Substitutions in a minibinder against a Streptomycetaceae ESX-1 secretion-associated protein

The binder covers a long, mostly helical surface of an ESX-1 secretion-associated protein from Streptomycetaceae. Aliphatic and aromatic side chains make up much of this surface, with polar residues scattered among them and a leucine-bearing loop at one end.

Target sequence: MDMATPTGTDVDVNITEVEHVATDMVTSAKSTQDALQSLRGVVTALLNPDGGLYLRKTSPQMTQSYDELTTSLDKAMVSIKQFSDTFQVVVSNLRSLDGEDVKPPPAHTT

Starting binder, 75 residues: MSKAALAVADTYMSLGMAAIYKEQIMAGEVGGSASLYKYYKRKARRKIEELEKEDGLSDRLKEAVKEFREVLNAL

Predicted starting complex, target first:
């Protein structure tokens, strides 16, 4: 058990599983985004006049569509990272609260 | 207008759309749709299969089709 997580029972298992899922979401999304960016390069090269598949009327419209697609993927990646980071923080806070059911009391301050 | 060029361009767009919907579902965004994710993934699969069956594709295009398949499998 990592020192960053409360030593425990069901709470530690659930929180670890959540952190694993959140990390997998970010890793999967990043891998997909990188693959699509690489693939865009390959497709663009094929559709270039030297690539053998050039579409004189369509290629400029496809470039704009690909830019919009890339922008949408970037936005989704930011959202996935924000969700994952927020989720892990919330779960970590719940883990701390569950380990200390009685809050350090504001009333105990003298 | 090359039929292969249209297939390549449409396949890339279908993979991109499937990825967007998958990532929106993962992020919990309003635009996420499992139905559209499945639709675009299926559309991309069909077009990739068509390209894989084509004879006479250039080496560059054959490599691109392999990359399409790899992305499809990762979605």
């Amino acid at each position: 058990m990592d020192m960053a997580t409360p030593t425990g029972t069901d709470v530690d298992v659930n929180i670890t599983e959540v952190e694993h899922v959140a990390t997998d979401m970010v890793t999967s999304a990043k891998s997909t985004q990188d693959a699509l960016q690489s693939l865009r390069g390959v497709v663009t090269a094929l559709l270039n006049p030297d690539g053998g598949l050039y579409l004189r009327k369509t290629s400029p419209q496809m470039t704009q569509s690909y830019d919009e697609l890339t922008t949408s993927l970037d936005k989704a990646m930011v959202s996935i990272k924000q969700f994952s980071d927020t989720f892990q923080v919330v779960v970590s806070n719940l883990r701390s609260l569950d380990g200390e059911d009685v809050k350090p009391p504001p009333a105990h301050t003298t | 207008m090359s039929k292969a060029a249209l297939a390549v361009a449409d396949t890339y767009m279908s993979l991109g759309m499937a990825a967007i919907y998958k990532e929106q579902i993962m992020a919990g965004e309003v635009g996420g749709s499992a139905s559209l994710y499945k639709y675009y993934k299926r559309k991309a699969r069909r077009k990739i299969e068509e390209l894989e069956k084509e004879d006479g594709l250039s080496d560059r295009l054959k490599e691109a089709v392999k990359e399409f398949r790899e992305v499809l499998n990762a979605l």

All structures are computed, and each effect comes from comparing modelled interfaces, not from measurement. Every mutant is built on and compared with the reference, meaning the best design so far, which is initially the starting binder.

E29L, in a binder loop, is predicted to be deleterious. The glutamate lies against target S79 and hydrogen-bonds to it, whereas the mutant cannot be placed reliably on the target. A leucine side chain cannot make that bond, which may account for the loss.

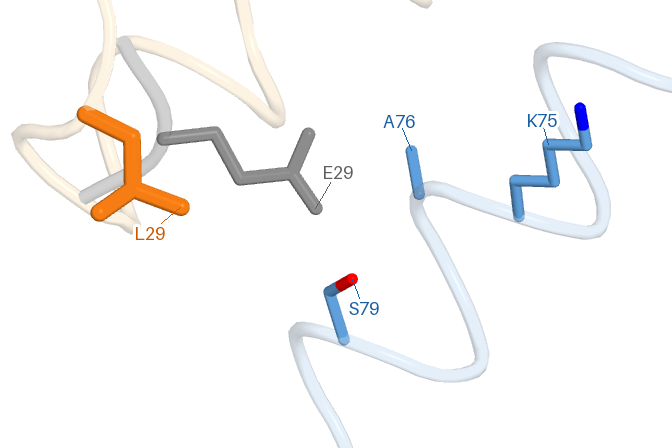
E29L beside target K75, A76 and S79, with the old side chain in gray, the new one in orange and target residues in blue. Only one of the repeated predictions is pictured each time, with dashes for its possible hydrogen bonds; some don't hold up in repeat predictions, and the text doesn't count them.

Y12F, in binder helix 1, is also predicted to be deleterious. The tyrosine sits among target L36, L39, R40, V43, Y66 and L69 and hydrogen-bonds to the L36 backbone. Phenylalanine keeps the ring, yet the binding mode becomes uncertain, suggesting that the hydroxyl matters in this reference.

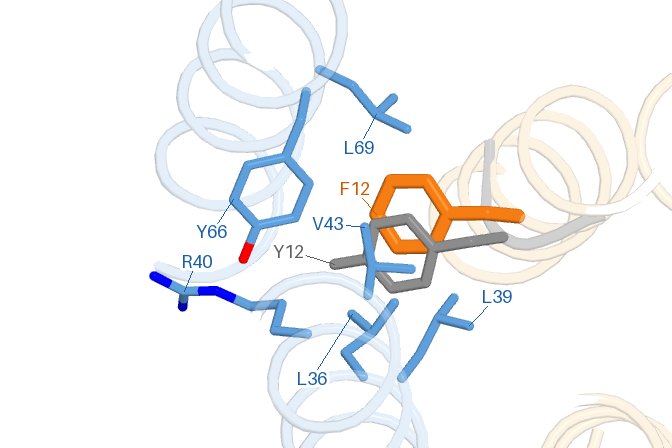
Y12F among target L36, L39, R40, V43, Y66 and L69.

In helix 3, F68S has a deleterious predicted effect. The phenylalanine rests on target L39 and V43, and no dependable complex emerges with serine, which is probably too small and polar to cover them.

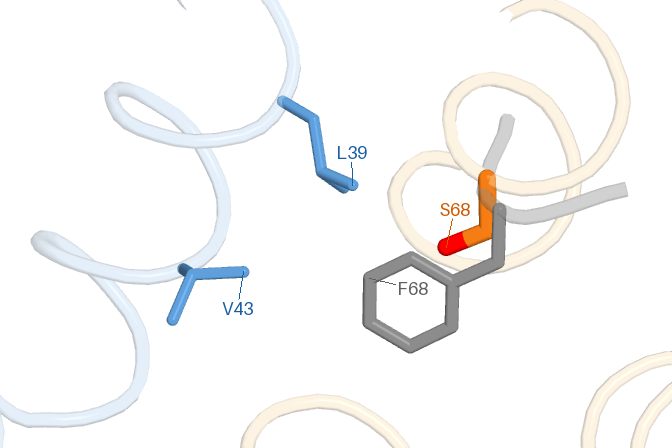
F68S next to target L39 and V43.

The prediction for F68I is likewise deleterious. Isoleucine keeps the position hydrophobic, but the binder's placement is again unresolved. Target L39 and V43 may need the reach and flat face of a ring.

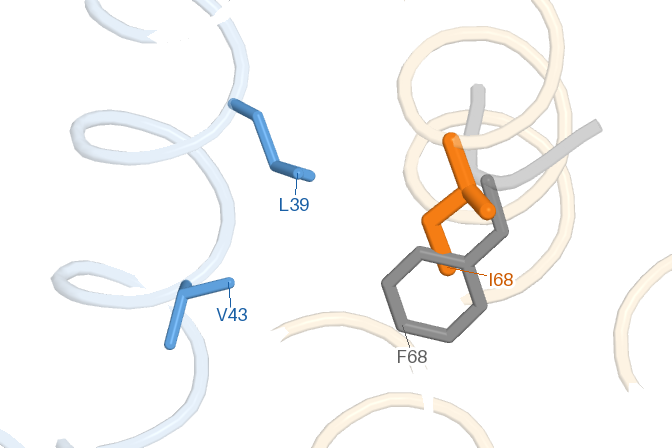
F68I next to target L39 and V43.

Y12Q is predicted to be deleterious. Glutamine can donate a hydrogen bond, as tyrosine does to target L36, but offers much less surface to the surrounding hydrophobic residues. The mutant has no well-defined position on the target, so a polar group alone appears insufficient.

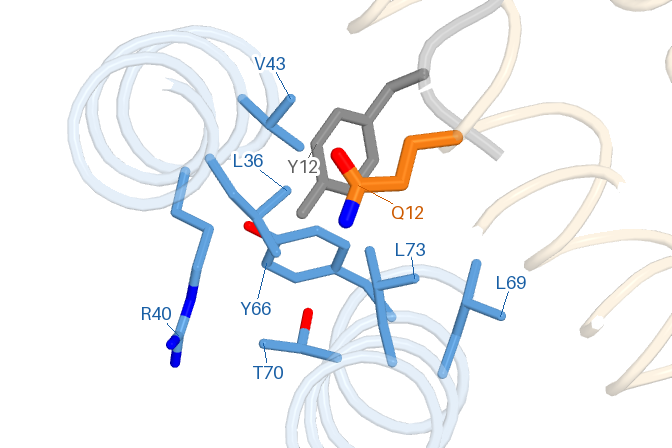
Y12Q with target L36, R40, V43, Y66 and L69.

For R60Y, in helix 3, the predicted effect is deleterious. The arginine leans on target L46, and the tyrosine mutant is modelled too uncertainly to assign contacts. A rigid ring may suit this edge of the site less well than a flexible, charged chain.

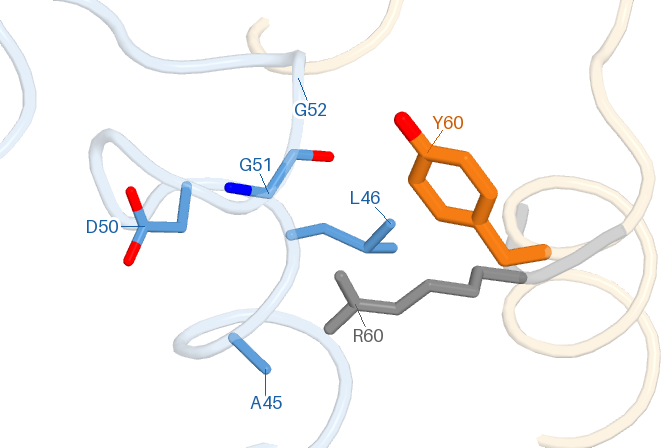
R60Y near target A45, L46, D50 and G51.

K22S, in helix 1, is predicted to be deleterious. The lysine has no consistent contact with the target, yet the mutant lacks a reliable binding mode. The contacts do not explain this result.

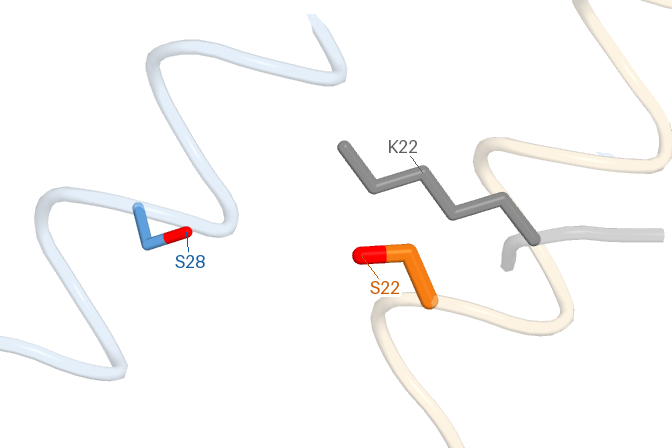
K22S with target S28.

Y12R also comes out as deleterious in the prediction. It replaces the ring beside target L39, V43 and Y66 with a charged group, and no convincing complex results. Burying a positive charge there, close to target R40, is likely to be costly.

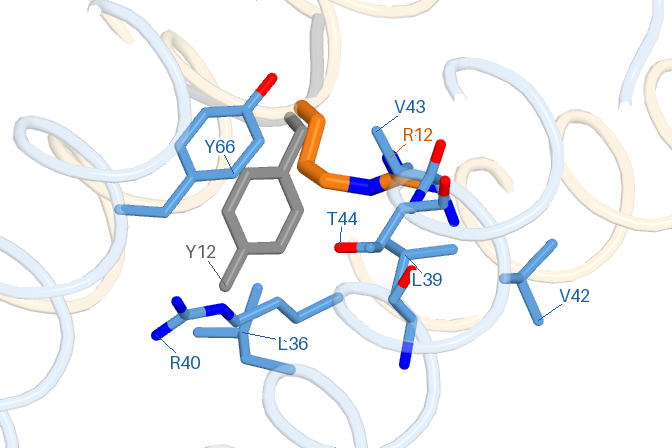
Y12R among target L36, L39, R40, V43 and Y66.

E23F, in helix 1, is predicted to be strongly beneficial. The glutamate touches target A29 and I80; phenylalanine keeps both and also reaches T32, Q33, L73 and A76. The ring appears to fill a largely nonpolar pocket between target helices without the cost of burying a carboxylate. This mutant becomes the reference.

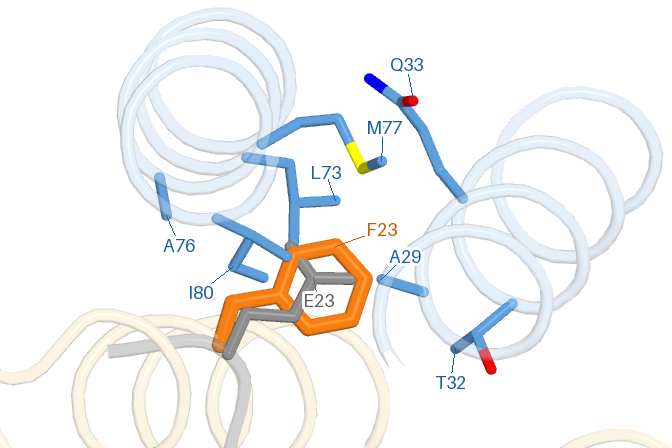
E23F with target A29, T32, Q33, L73, A76, M77 and I80.

Against the new reference, F23N is predicted to be strongly deleterious. Asparagine retains target A76 and I80 but loses A29, T32, Q33 and L73, as expected if a short polar side chain cannot span the pocket.

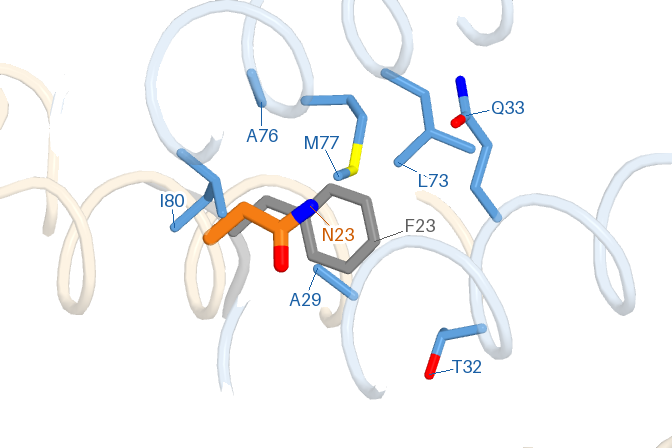
F23N with target A29, T32, Q33, L73, A76 and I80.

L75K, at the binder's C terminus, is predicted to be neutral. The leucine only grazes target T32. The lysine makes a backbone hydrogen bond with target S28, while binder V71 loses contact with target A35. These small changes may offset each other, and L75 is retained.

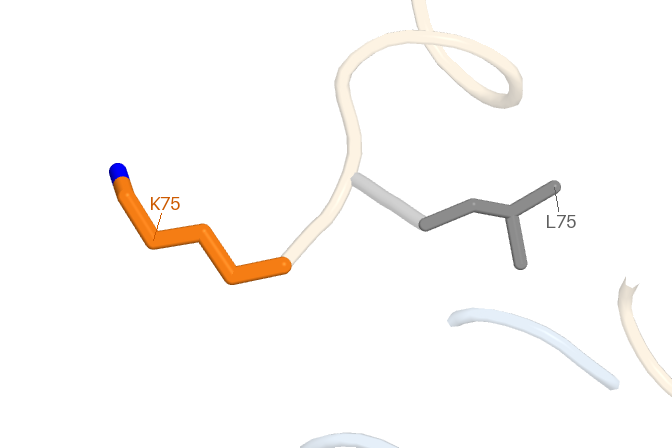
L75K, with no target residue close enough to be drawn.

R60K is similarly neutral in the prediction and is not carried forward. In this reference the arginine just brushes target A45, L46, D50 and G51, and lysine lightly touches L46 and D50. Either flexible, positive side chain seems acceptable here.

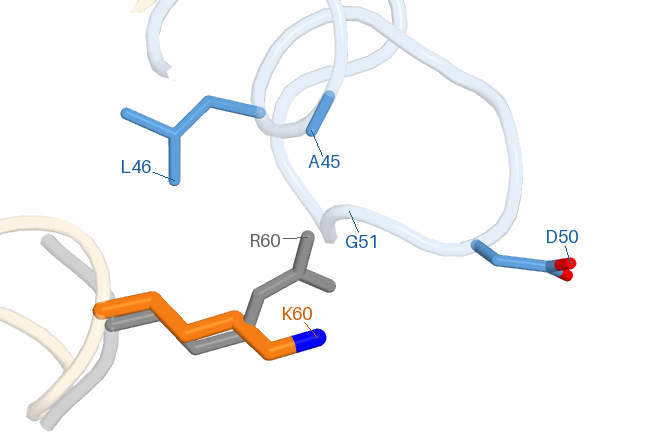
R60K near target A45, L46, D50 and G51.

F23K has a strongly deleterious predicted effect. With the ring that bridges target A29 and L73 removed, the binder has no settled placement. Lysine is long, but its charged tip is presumably a poor match for the pocket.

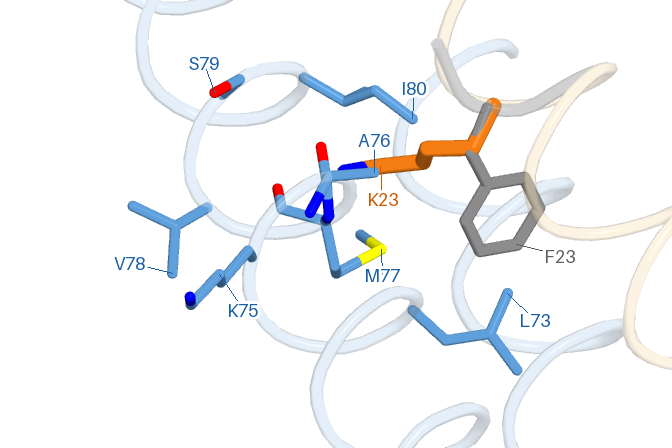
F23K beside target L73, A76, M77 and I80.

F68Y is predicted to be neutral, so F68 stays. Tyrosine keeps target L39 but loses V43. Elsewhere, binder L61 gains target L46, and binder V71 loses target A35 and L39. Set beside the serine and isoleucine mutants, although those were made on an earlier reference, this suggests that the aromatic ring is the useful feature.

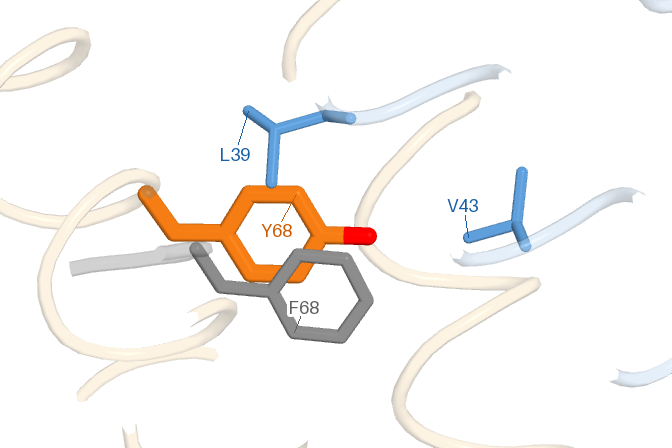
F68Y next to target L39 and V43.

For F23D, the prediction is strongly deleterious. Aspartate puts a short, charged side chain where the ring meets target L73, A76 and I80, and the complex is no longer modelled with confidence. Like glutamate, asparagine and lysine, it is probably too polar for this position.

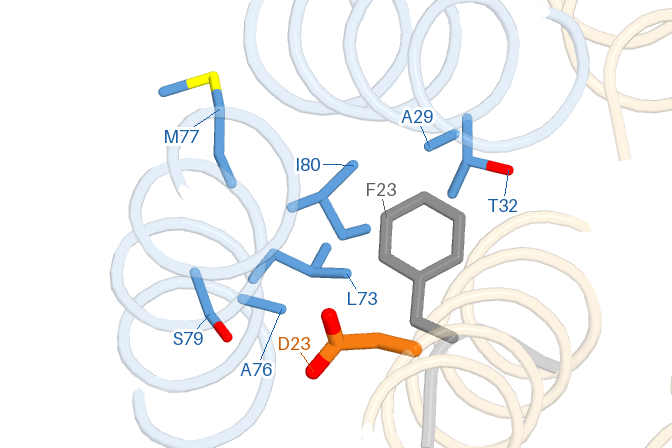
F23D with target A29, T32, L73, A76 and I80.

A9N, in helix 1, is predicted to be beneficial. In the reference, the alanine makes only a backbone hydrogen bond to target Y66. Asparagine hydrogen-bonds to Y66 and also fits against it and target M62, plausibly filling space that alanine leaves open. The gain comes even though binder A5 loses target L53 and binder Y12 loses its bond to the target L36 backbone, so that bond seems dispensable in this setting. The reference now carries E23F and A9N.

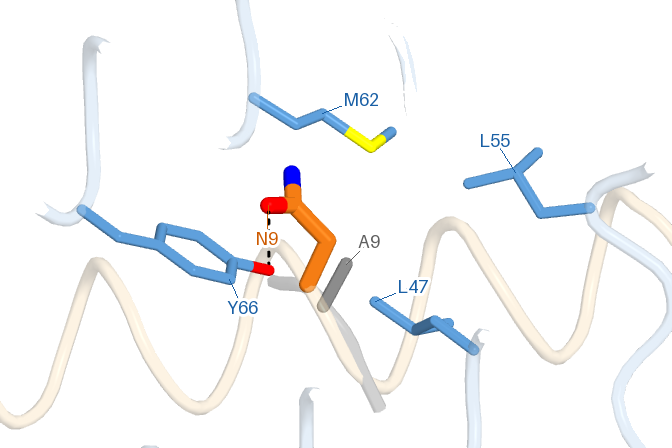
A9N among target L47, L55, M62 and Y66.

At the end of helix 3, A74L is predicted to be neutral. Alanine skims target T32, and leucine extends this faint contact to S31 and A35, while binder R60 gains target G51. The added bulk probably stays mostly exposed, and the substitution is not kept.

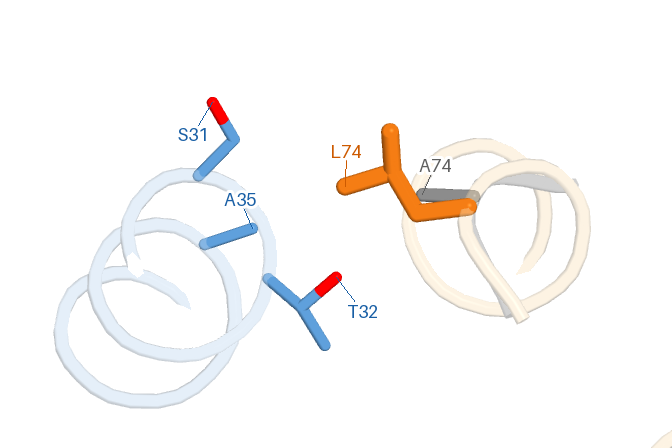
A74L near target S31, T32 and A35.

A27L, in helix 1, is also predicted to be neutral, leaving the reference unchanged. Both side chains lie against target S79 and I80. Binder Y12 gains target L69, but binder F23 and M26 lose target M77 and I80, respectively, and binder E29 loses its hydrogen bond to target S79. The larger residue appears to rearrange contacts without net gain.

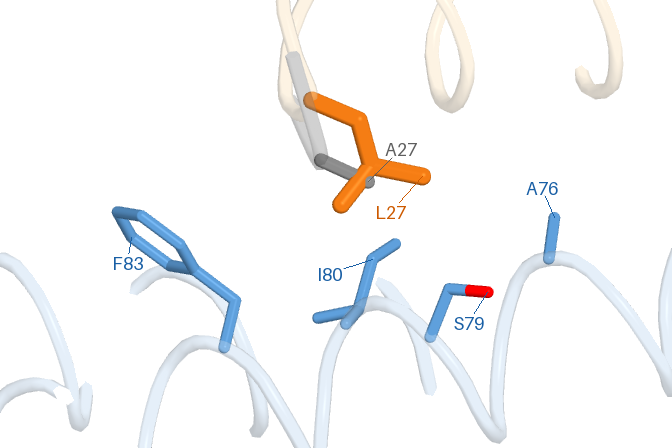
A27L beside target A76, S79, I80 and F83.

M1N, at the binder's N terminus, is predicted to be beneficial and joins the reference. Methionine has no persistent target contact, whereas asparagine lightly touches target L53, and binder A5 regains its contact with that leucine. The start of helix 1 may sit better against the target loop, although such light contacts explain the gain only in part.

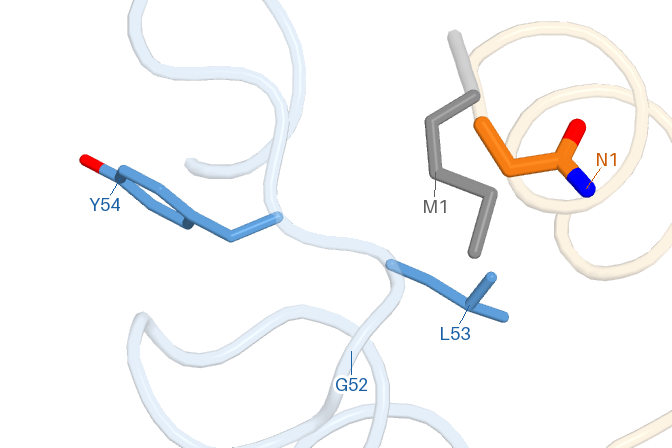
M1N near target G52, L53 and Y54.

The best design overall combines M1N, A9N and E23F. It ranks far above the starting binder, and its interface is predicted with confidence.

Final sequence: NSKAALAVNDTYMSLGMAAIYKFQIMAGEVGGSASLYKYYKRKARRKIEELEKEDGLSDRLKEAVKEFREVLNAL

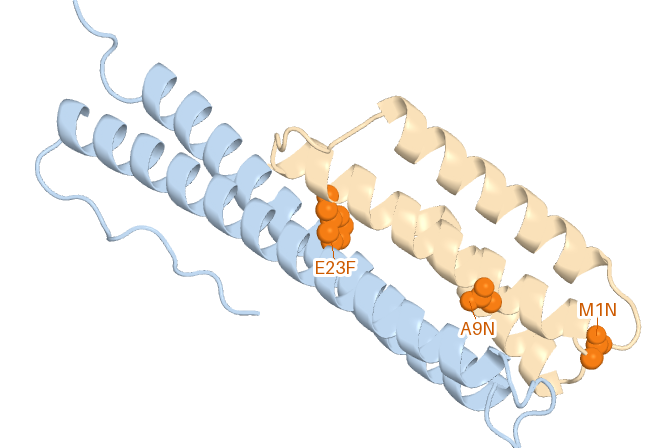
The whole final complex, with the target in pale blue, the binder in pale orange and the side chains from M1N, A9N and E23F as orange spheres.

The predictions favor a binder that sets aromatic side chains against the hydrophobic surface of the target helices. The largest gain comes from phenylalanine at binder position 23, in the pocket lined by target A29, T32, Q33, L73, A76 and I80. Position 12 favors tyrosine, against target L39, R40, V43 and Y66, and position 68 accepts phenylalanine or tyrosine over target L39. Around these anchors, the preferred binder residues are polar: asparagine at 9 for target M62 and Y66, glutamate at 29 for target S79, and asparagine at 1 beside target L53.

The predictions disfavor polar or charged residues at binder position 23, phenylalanine, glutamine or arginine at 12, and serine or isoleucine at 68, as well as leucine at 29 and serine at 22. Position 60 is best left as arginine or lysine, avoiding tyrosine. Leucine at 27 or 74 and lysine at 75 are tolerated but bring no predicted advantage.